Side-chain preferences of a minibinder against an actinomycete SET domain protein

On its target, a SET domain-containing protein from Actinomycetes, this 90-residue minibinder covers a surface where strands and loops adjoin a helical region near the C-terminus. All structures and outcomes described here are computed, and none has been tested in the laboratory.

Target sequence: MPRNDLMDTATLPSGEKGYVARQDVPAGAVVGSWEESAVDSEPTKFTIQVGRDRHVDADAVRYLNHSCVPSTFVDASTGSVVALRPLAAGDALTFFYPSTEWEMTTPFDCACGHAGCLGKITGAEALSADVLRRYAVNDHIRALVADRDAVALG

Starting binder: GKKKYRKVTISVTAPVKDKDGKEAVRNATVPLYAPEDEELDENLLAHIIVYIIILLRRGAAAKSEKAFIDSVRDYLDWFGFKLDDNVTIQ

Co-folded model of the target and the binder:
């Protein structure tokens, strides 16, 4: 069954495809999801990392763009895209890519326009724990940060 | 120097599915301590609130208050926050 009931595809001002909220939603609403039946995939620019070595290709995340001030949190453990604040119909659905991606297949320069924009987005591996602690991140990212920082002490 | 904290109480209500798959509503009241010298802006609060909602959804099937409290504590530790002992779930 489709799990994108509260998402619409839109062409953004940049010309790129993205997801927008289909209707007004409250903070905490699940706007998209994927089932456990989602098949593991090799990493591509359309996949999302859901574990240390696991990636999935799911419709709910396929056109979620990055923002350094995201409108959603992607919870890999439940396969859910969750609104971080009240959103109006037409608002862009974005998430913080390093909250799931350790090392991205396709790094890019962020154009979100936020004053605290991180600039180049390559995944969580390149970011300090101080930067990452400003965001909710998935369990596999916290574990990878801990592993990286333990090696740096050794 | 002695680190100072401000107390913040987060209350959330979330629709969940219980262990039998039936619709229910869960409420959590989560008192926590955030360092006064740390920025606690709207974006960070939104992440914390939404993560508590996610944990309520996860915990509804498991029925363990201890598991919920432990998960919230681990998550708050990520941000440098401390959980107060007076967490309630309904």
């Amino acid at each position: 069954m489709p799990r994108n009931d509260l998402m619409d595809t839109a062409t953004l001002p940049s010309g790129e495809k993205g997801y927008v909220a289909r209707q007004d939603v409250p903070a905490g609403a699940v706007v998209g999801s994927w089932e456990e039946s989602a098949v593991d995939s090799e990493p591509t620019k359309f996949t999302i990392q859901v574990g240390r070595d696991r990636h999935v290709d799911a419709d709910a995340v396929r056109y979620l763009n990055h923002s350094c001030v995201p409108s959603t949190f992607v919870d890999a453990s439940t396969g859910s895209v969750v609104a971080l604040r009240p959103l109006a119909a037409g608002d862009a659905l974005t998430f913080f890519y390093p909250s799931t991606e350790w090392e991205m297949t396709t790094p890019f320069d962020c154009a979100c326009g936020h004053a605290g924009c991180l600039g180049k987005i390559t995944g969580a591996e390149a970011l300090s724990a101080d930067v990452l602690r400003r965001y909710a991140v998935n369990d596999h990212i916290r574990a990878l940060v801990a592993d990286r920082d333990a090696v740096a002490l050794g | 120097g002695k680190k100072k904290y401000r107390k913040v109480t987060i209350s959330v209500t979330a629709p969940v599915k219980d262990k039998d798959g039936k619709e229910a509503v869960r409420n959590a009241t989560v008192p926590l301590y955030a360092p006064e010298d740390e920025e606690l802006d709207e974006n960070l609060l939104a992440h914390i609130i939404v993560y508590i909602i996610i944990l309520l959804r996860r915990g509804a099937a498991a029925k363990s208050e201890k598991a919920f409290i432990d998960s919230v504590r681990d998550y708050l530790d990520w941000f440098g926050f401390k959980l107060d002992d007076n967490v309630t779930i309904q």

Each round mutates the working design, the highest-ranked binder so far, and is judged against it.

1. L44F replaces a leucine in the binder's first helix that only grazes target R133 and R134. The variant ranks far higher and becomes the working design. F44 rests against R134, while binder E38 gains salt bridges to these arginines and binder E39 a backbone hydrogen bond to R134. The broad ring probably supports the arginine better than leucine does.

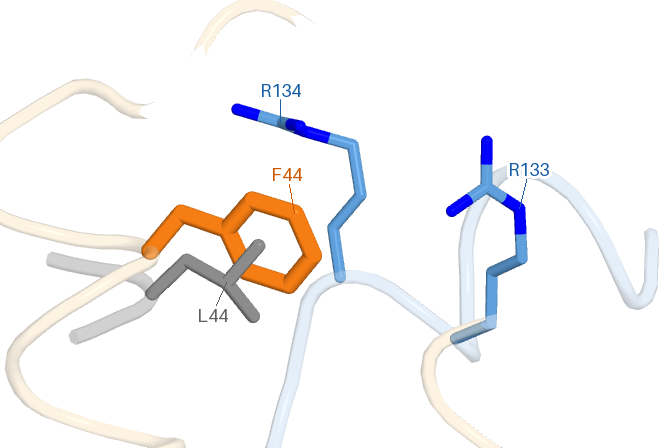
L44F beside target R133 and R134, with the old side chain gray, the new one orange and target residues blue. In every panel, a dashed line is a polar contact in that particular model; the discussion ignores those that don't recur across predictions.

2. E38Y changes the loop glutamate now paired with target R133 and R134. The ranking holds about level, so E38 stays. Tyrosine hydrogen-bonds to the R133 backbone, perhaps offsetting the lost salt bridges.

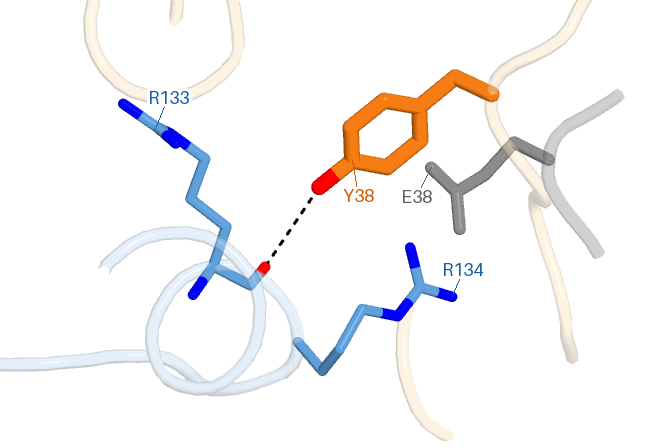
E38Y with target R133 and R134.

3. E39A+R57H alters a glutamate with a backbone hydrogen bond to target R134 and a first-helix arginine bonded to the backbone of target G28. The pair is expected to reduce affinity greatly. A39 only brushes R134, and H57, probably too short, has no lasting target contact. This round cannot apportion the loss.

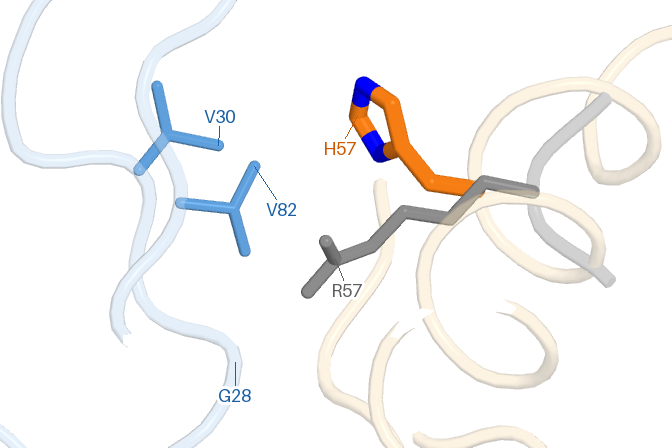
R57H near target G28, V30 and V82.

4. E38L puts a hydrophobic residue in place of the salt-bridge partner of target R133 and R134. Predicted affinity is essentially unchanged, and the mutation is not kept. L38 scarcely reaches R134, suggesting that the bridges add little, as is common for charges exposed to water.

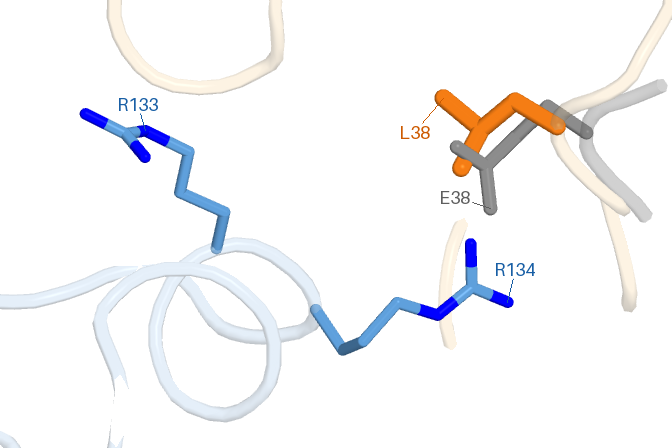
E38L with target R133 and R134.

5. W78Q replaces a second-helix tryptophan that lies among target L132, R133, V137, R142 and V145 and hydrogen-bonds to the Y135 backbone. The design ranks lower. Glutamine makes only glancing contact with R133 and R142, and seems too small and polar for this largely nonpolar patch.

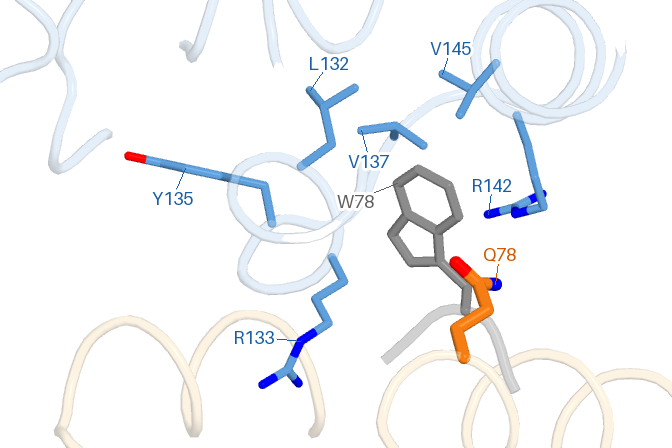
W78Q among target L132, R133, Y135, V137, R142 and V145.

6. F79R changes the next binder residue, which lies against target Y135 and A136 and has a backbone hydrogen bond to R133. It is expected to reduce affinity. R79 bonds to the R133 and R134 backbones, but the nonpolar contacts vanish, as do the bonds made by binder E38 and E39. Positive charge may be unwelcome beside the target's arginines.

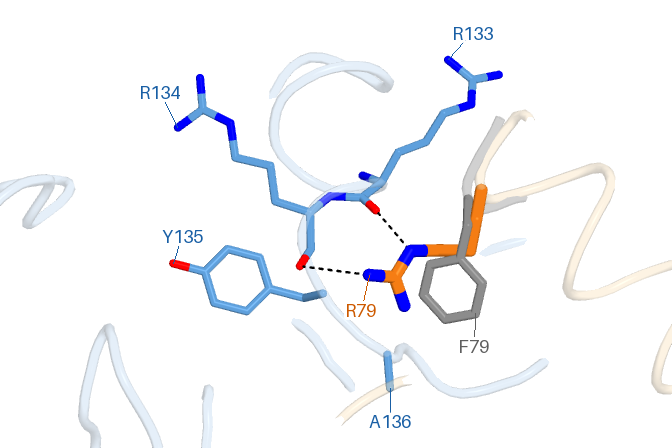
F79R with target R133, R134, Y135 and A136.

7. N43E+F44Y mutates neighbors that contact target V69 and R134, respectively. A lower rank results. The new residues keep those partners, although binder Y51 loses contact with target A136. The contacts do not clearly explain the decline, and either mutation could be responsible.

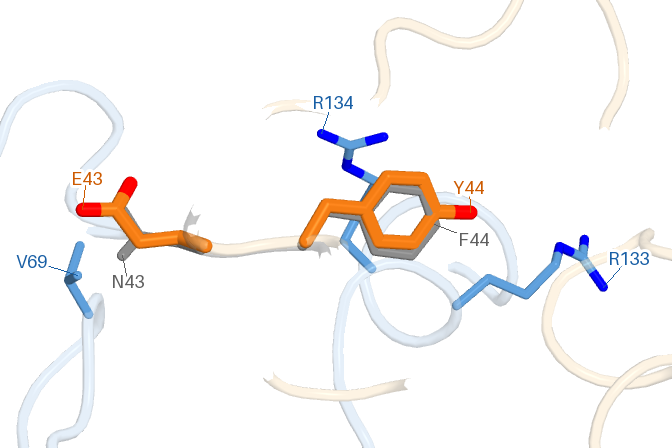
N43E+F44Y near target V69, R133 and R134.

8. F44T+W78F removes the ring against target R134 and shrinks the one among target L132, V137 and R142. This variant ranks far lower. It cannot be placed reliably on the target, so no new contacts can be described; weakening both aromatic sites at once is a plausible cause.

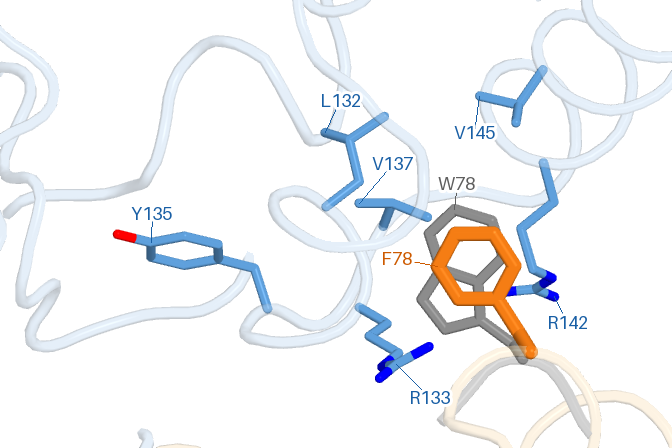
W78F with target L132, R133, Y135, V137, R142 and V145.

9. R57L replaces the arginine bonded to the backbone of target G28. A large reduction in affinity is expected. Leucine finds no stable partner, and binder D74 loses its salt bridge to target R142. The site appears to need a long hydrogen-bond donor, which also fits the histidine result in round 3.

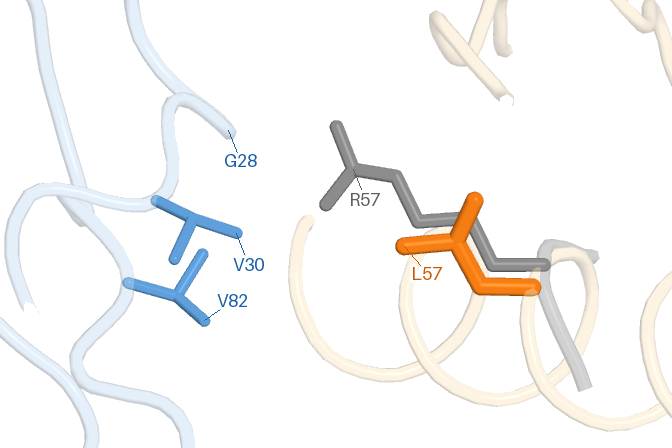
R57L near target G28, V30 and V82.

10. E38T substitutes a small polar residue for the glutamate bridging target R133 and R134. The rank hardly moves, and the working design stands. T38 merely skims R134, again implying that the charge pairing is dispensable.

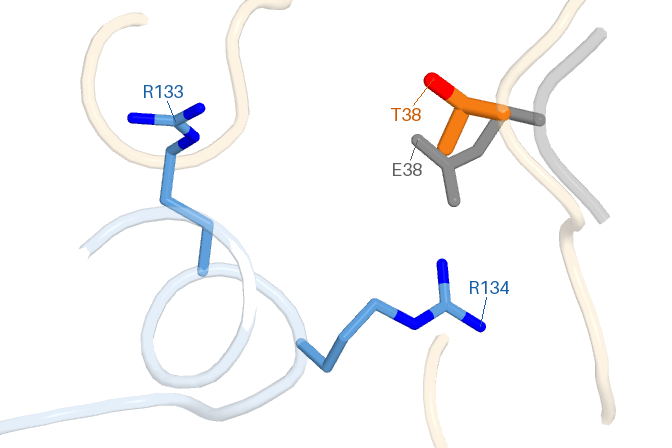
E38T with target R133 and R134.

11. W78F, now alone, replaces the indole that covers the patch around target V137 and bonds to the Y135 backbone. It ranks lower. Phenylalanine touches the same side chains but cannot donate the hydrogen bond, so that bond or the larger ring probably matters. The steeper fall in round 8 suggests that F44T carries its own cost.

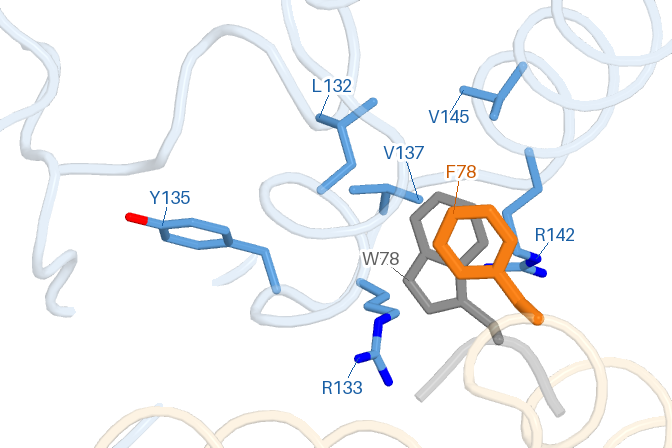
W78F among target L132, R133, Y135, V137, R142 and V145.

12. H47Q changes a first-helix histidine seated against target P70, L84, Y135 and A136. Affinity is expected to stay about the same, and H47 is retained. Glutamine still meets L84 and Y135 and hydrogen-bonds to the A136 backbone, apparently an even exchange.

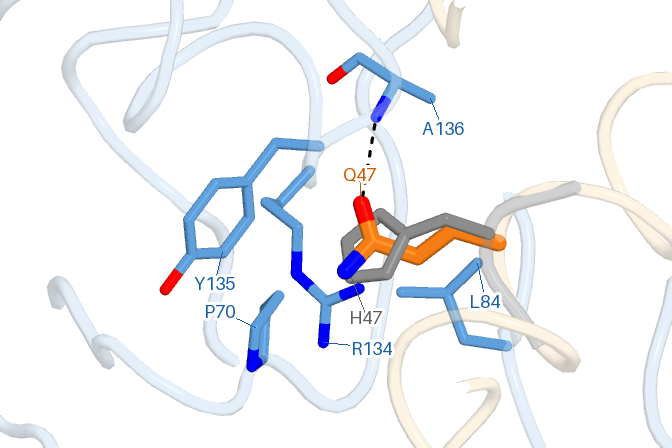
H47Q with target P70, L84, R134, Y135 and A136.

13. I49S+I54V changes two first-helix isoleucines: I49 has no persistent target contact, while I54 meets target F73 and V82 on the strands. The pair ranks higher and is carried forward. S49 also stays clear of the target, and V54 touches F73 and D75. Binder H47 gains a hydrogen bond to the target's A136 backbone, and binder Y51 to target D139. The smaller valine may let the helix settle differently, but neither mutation is tested alone.

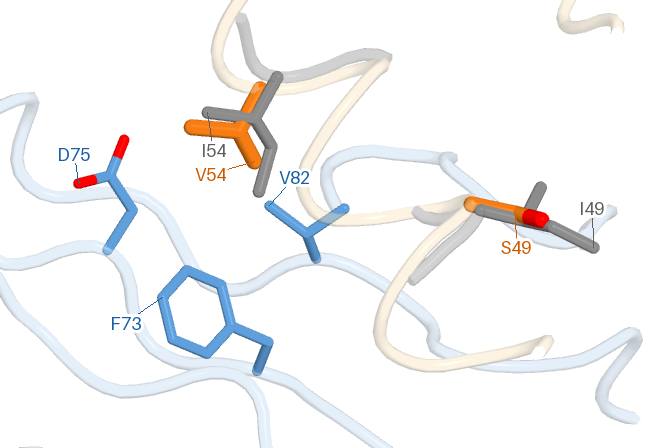
I49S+I54V with target F73, D75 and V82.

14. F79I replaces a ring that now leans on target R133. The mutation is expected to enhance affinity and joins the working design. Isoleucine keeps that contact and adds a backbone hydrogen bond to R133, while binder D74 gains a backbone hydrogen bond to target R142. A compact hydrophobic residue seems to fit better here than phenylalanine or arginine.

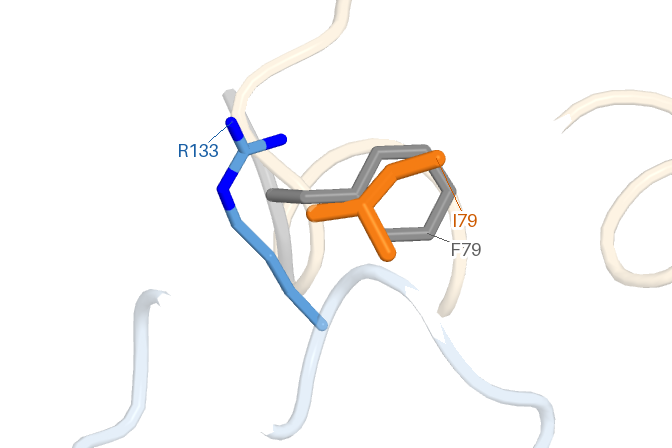
F79I beside target R133.

15. E38D+A46K shortens the partner of target R133 and R134 and replaces an alanine lightly touching target L84. The result ranks about equally and is not adopted. D38 pairs only with R134, and K46 lies along target R85. The effects may be individually small or may cancel.

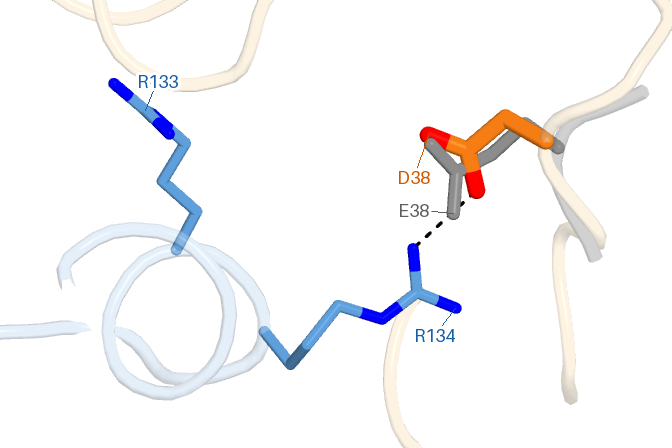
E38D with target R133 and R134.

16. H47R+I79D introduces charges where histidine meets target P70, L84, Y135 and the A136 backbone, and where isoleucine meets target R133. The design ranks far lower. The new residues retain only hydrogen bonds involving backbone, R47 with R134 and D79 with R133, and binder E38, D41 and F44 lose their contacts with R134. Lost nonpolar contact is a likely cause, though the mutations' shares are unknown.

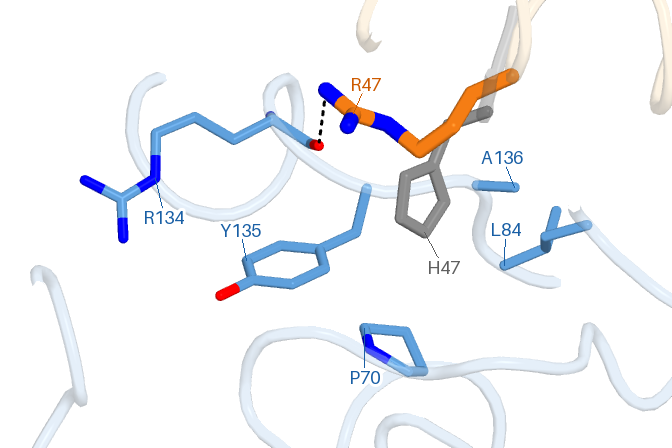
H47R with target P70, L84, R134, Y135 and A136.

17. E38L again replaces the glutamate paired with target R133 and R134, this time in the updated working design. No appreciable change in affinity is expected, so E38 remains. Leucine has only marginal contact with R134, consistent with a tolerant loop position.

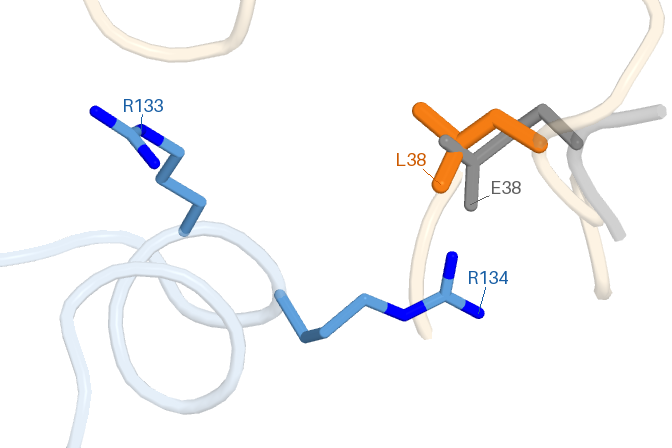
E38L beside target R133 and R134.

The best design overall is that of round 14, carrying L44F+I49S+I54V+F79I. It ranks far higher than the start, and its interface is predicted with confidence.

Final binder: GKKKYRKVTISVTAPVKDKDGKEAVRNATVPLYAPEDEELDENFLAHISVYIIVLLRRGAAAKSEKAFIDSVRDYLDWIGFKLDDNVTIQ

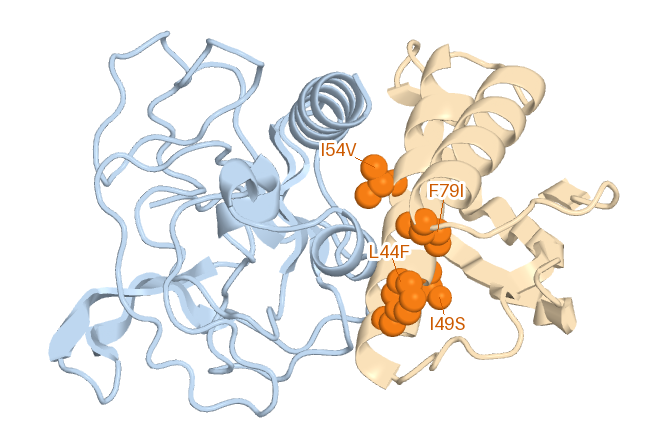
The final complex, with the target pale blue, the binder pale orange and the side chains that differ from the start as orange spheres.

Against this target, the predictions favor nonpolar binder side chains set against the stretch from L132 to R142: phenylalanine at 44 against R134, tryptophan at 78 among L132, R133, V137 and R142, and isoleucine at 79 against R133. They also strongly favor arginine at binder position 57, reaching the backbone of target G28. Binder position 47 accepts histidine or glutamine, and valine at 54, against target F73, is favored together with serine at 49. Binder V50, Y51 and R58 add modelled contacts but are never varied, while position 38 tolerates diverse residues despite its salt bridges. The changes to avoid, by these predictions, are shortening 57, shrinking 78 and placing arginine at 79, along with the combinations N43E+F44Y, F44T+W78F and H47R+I79D.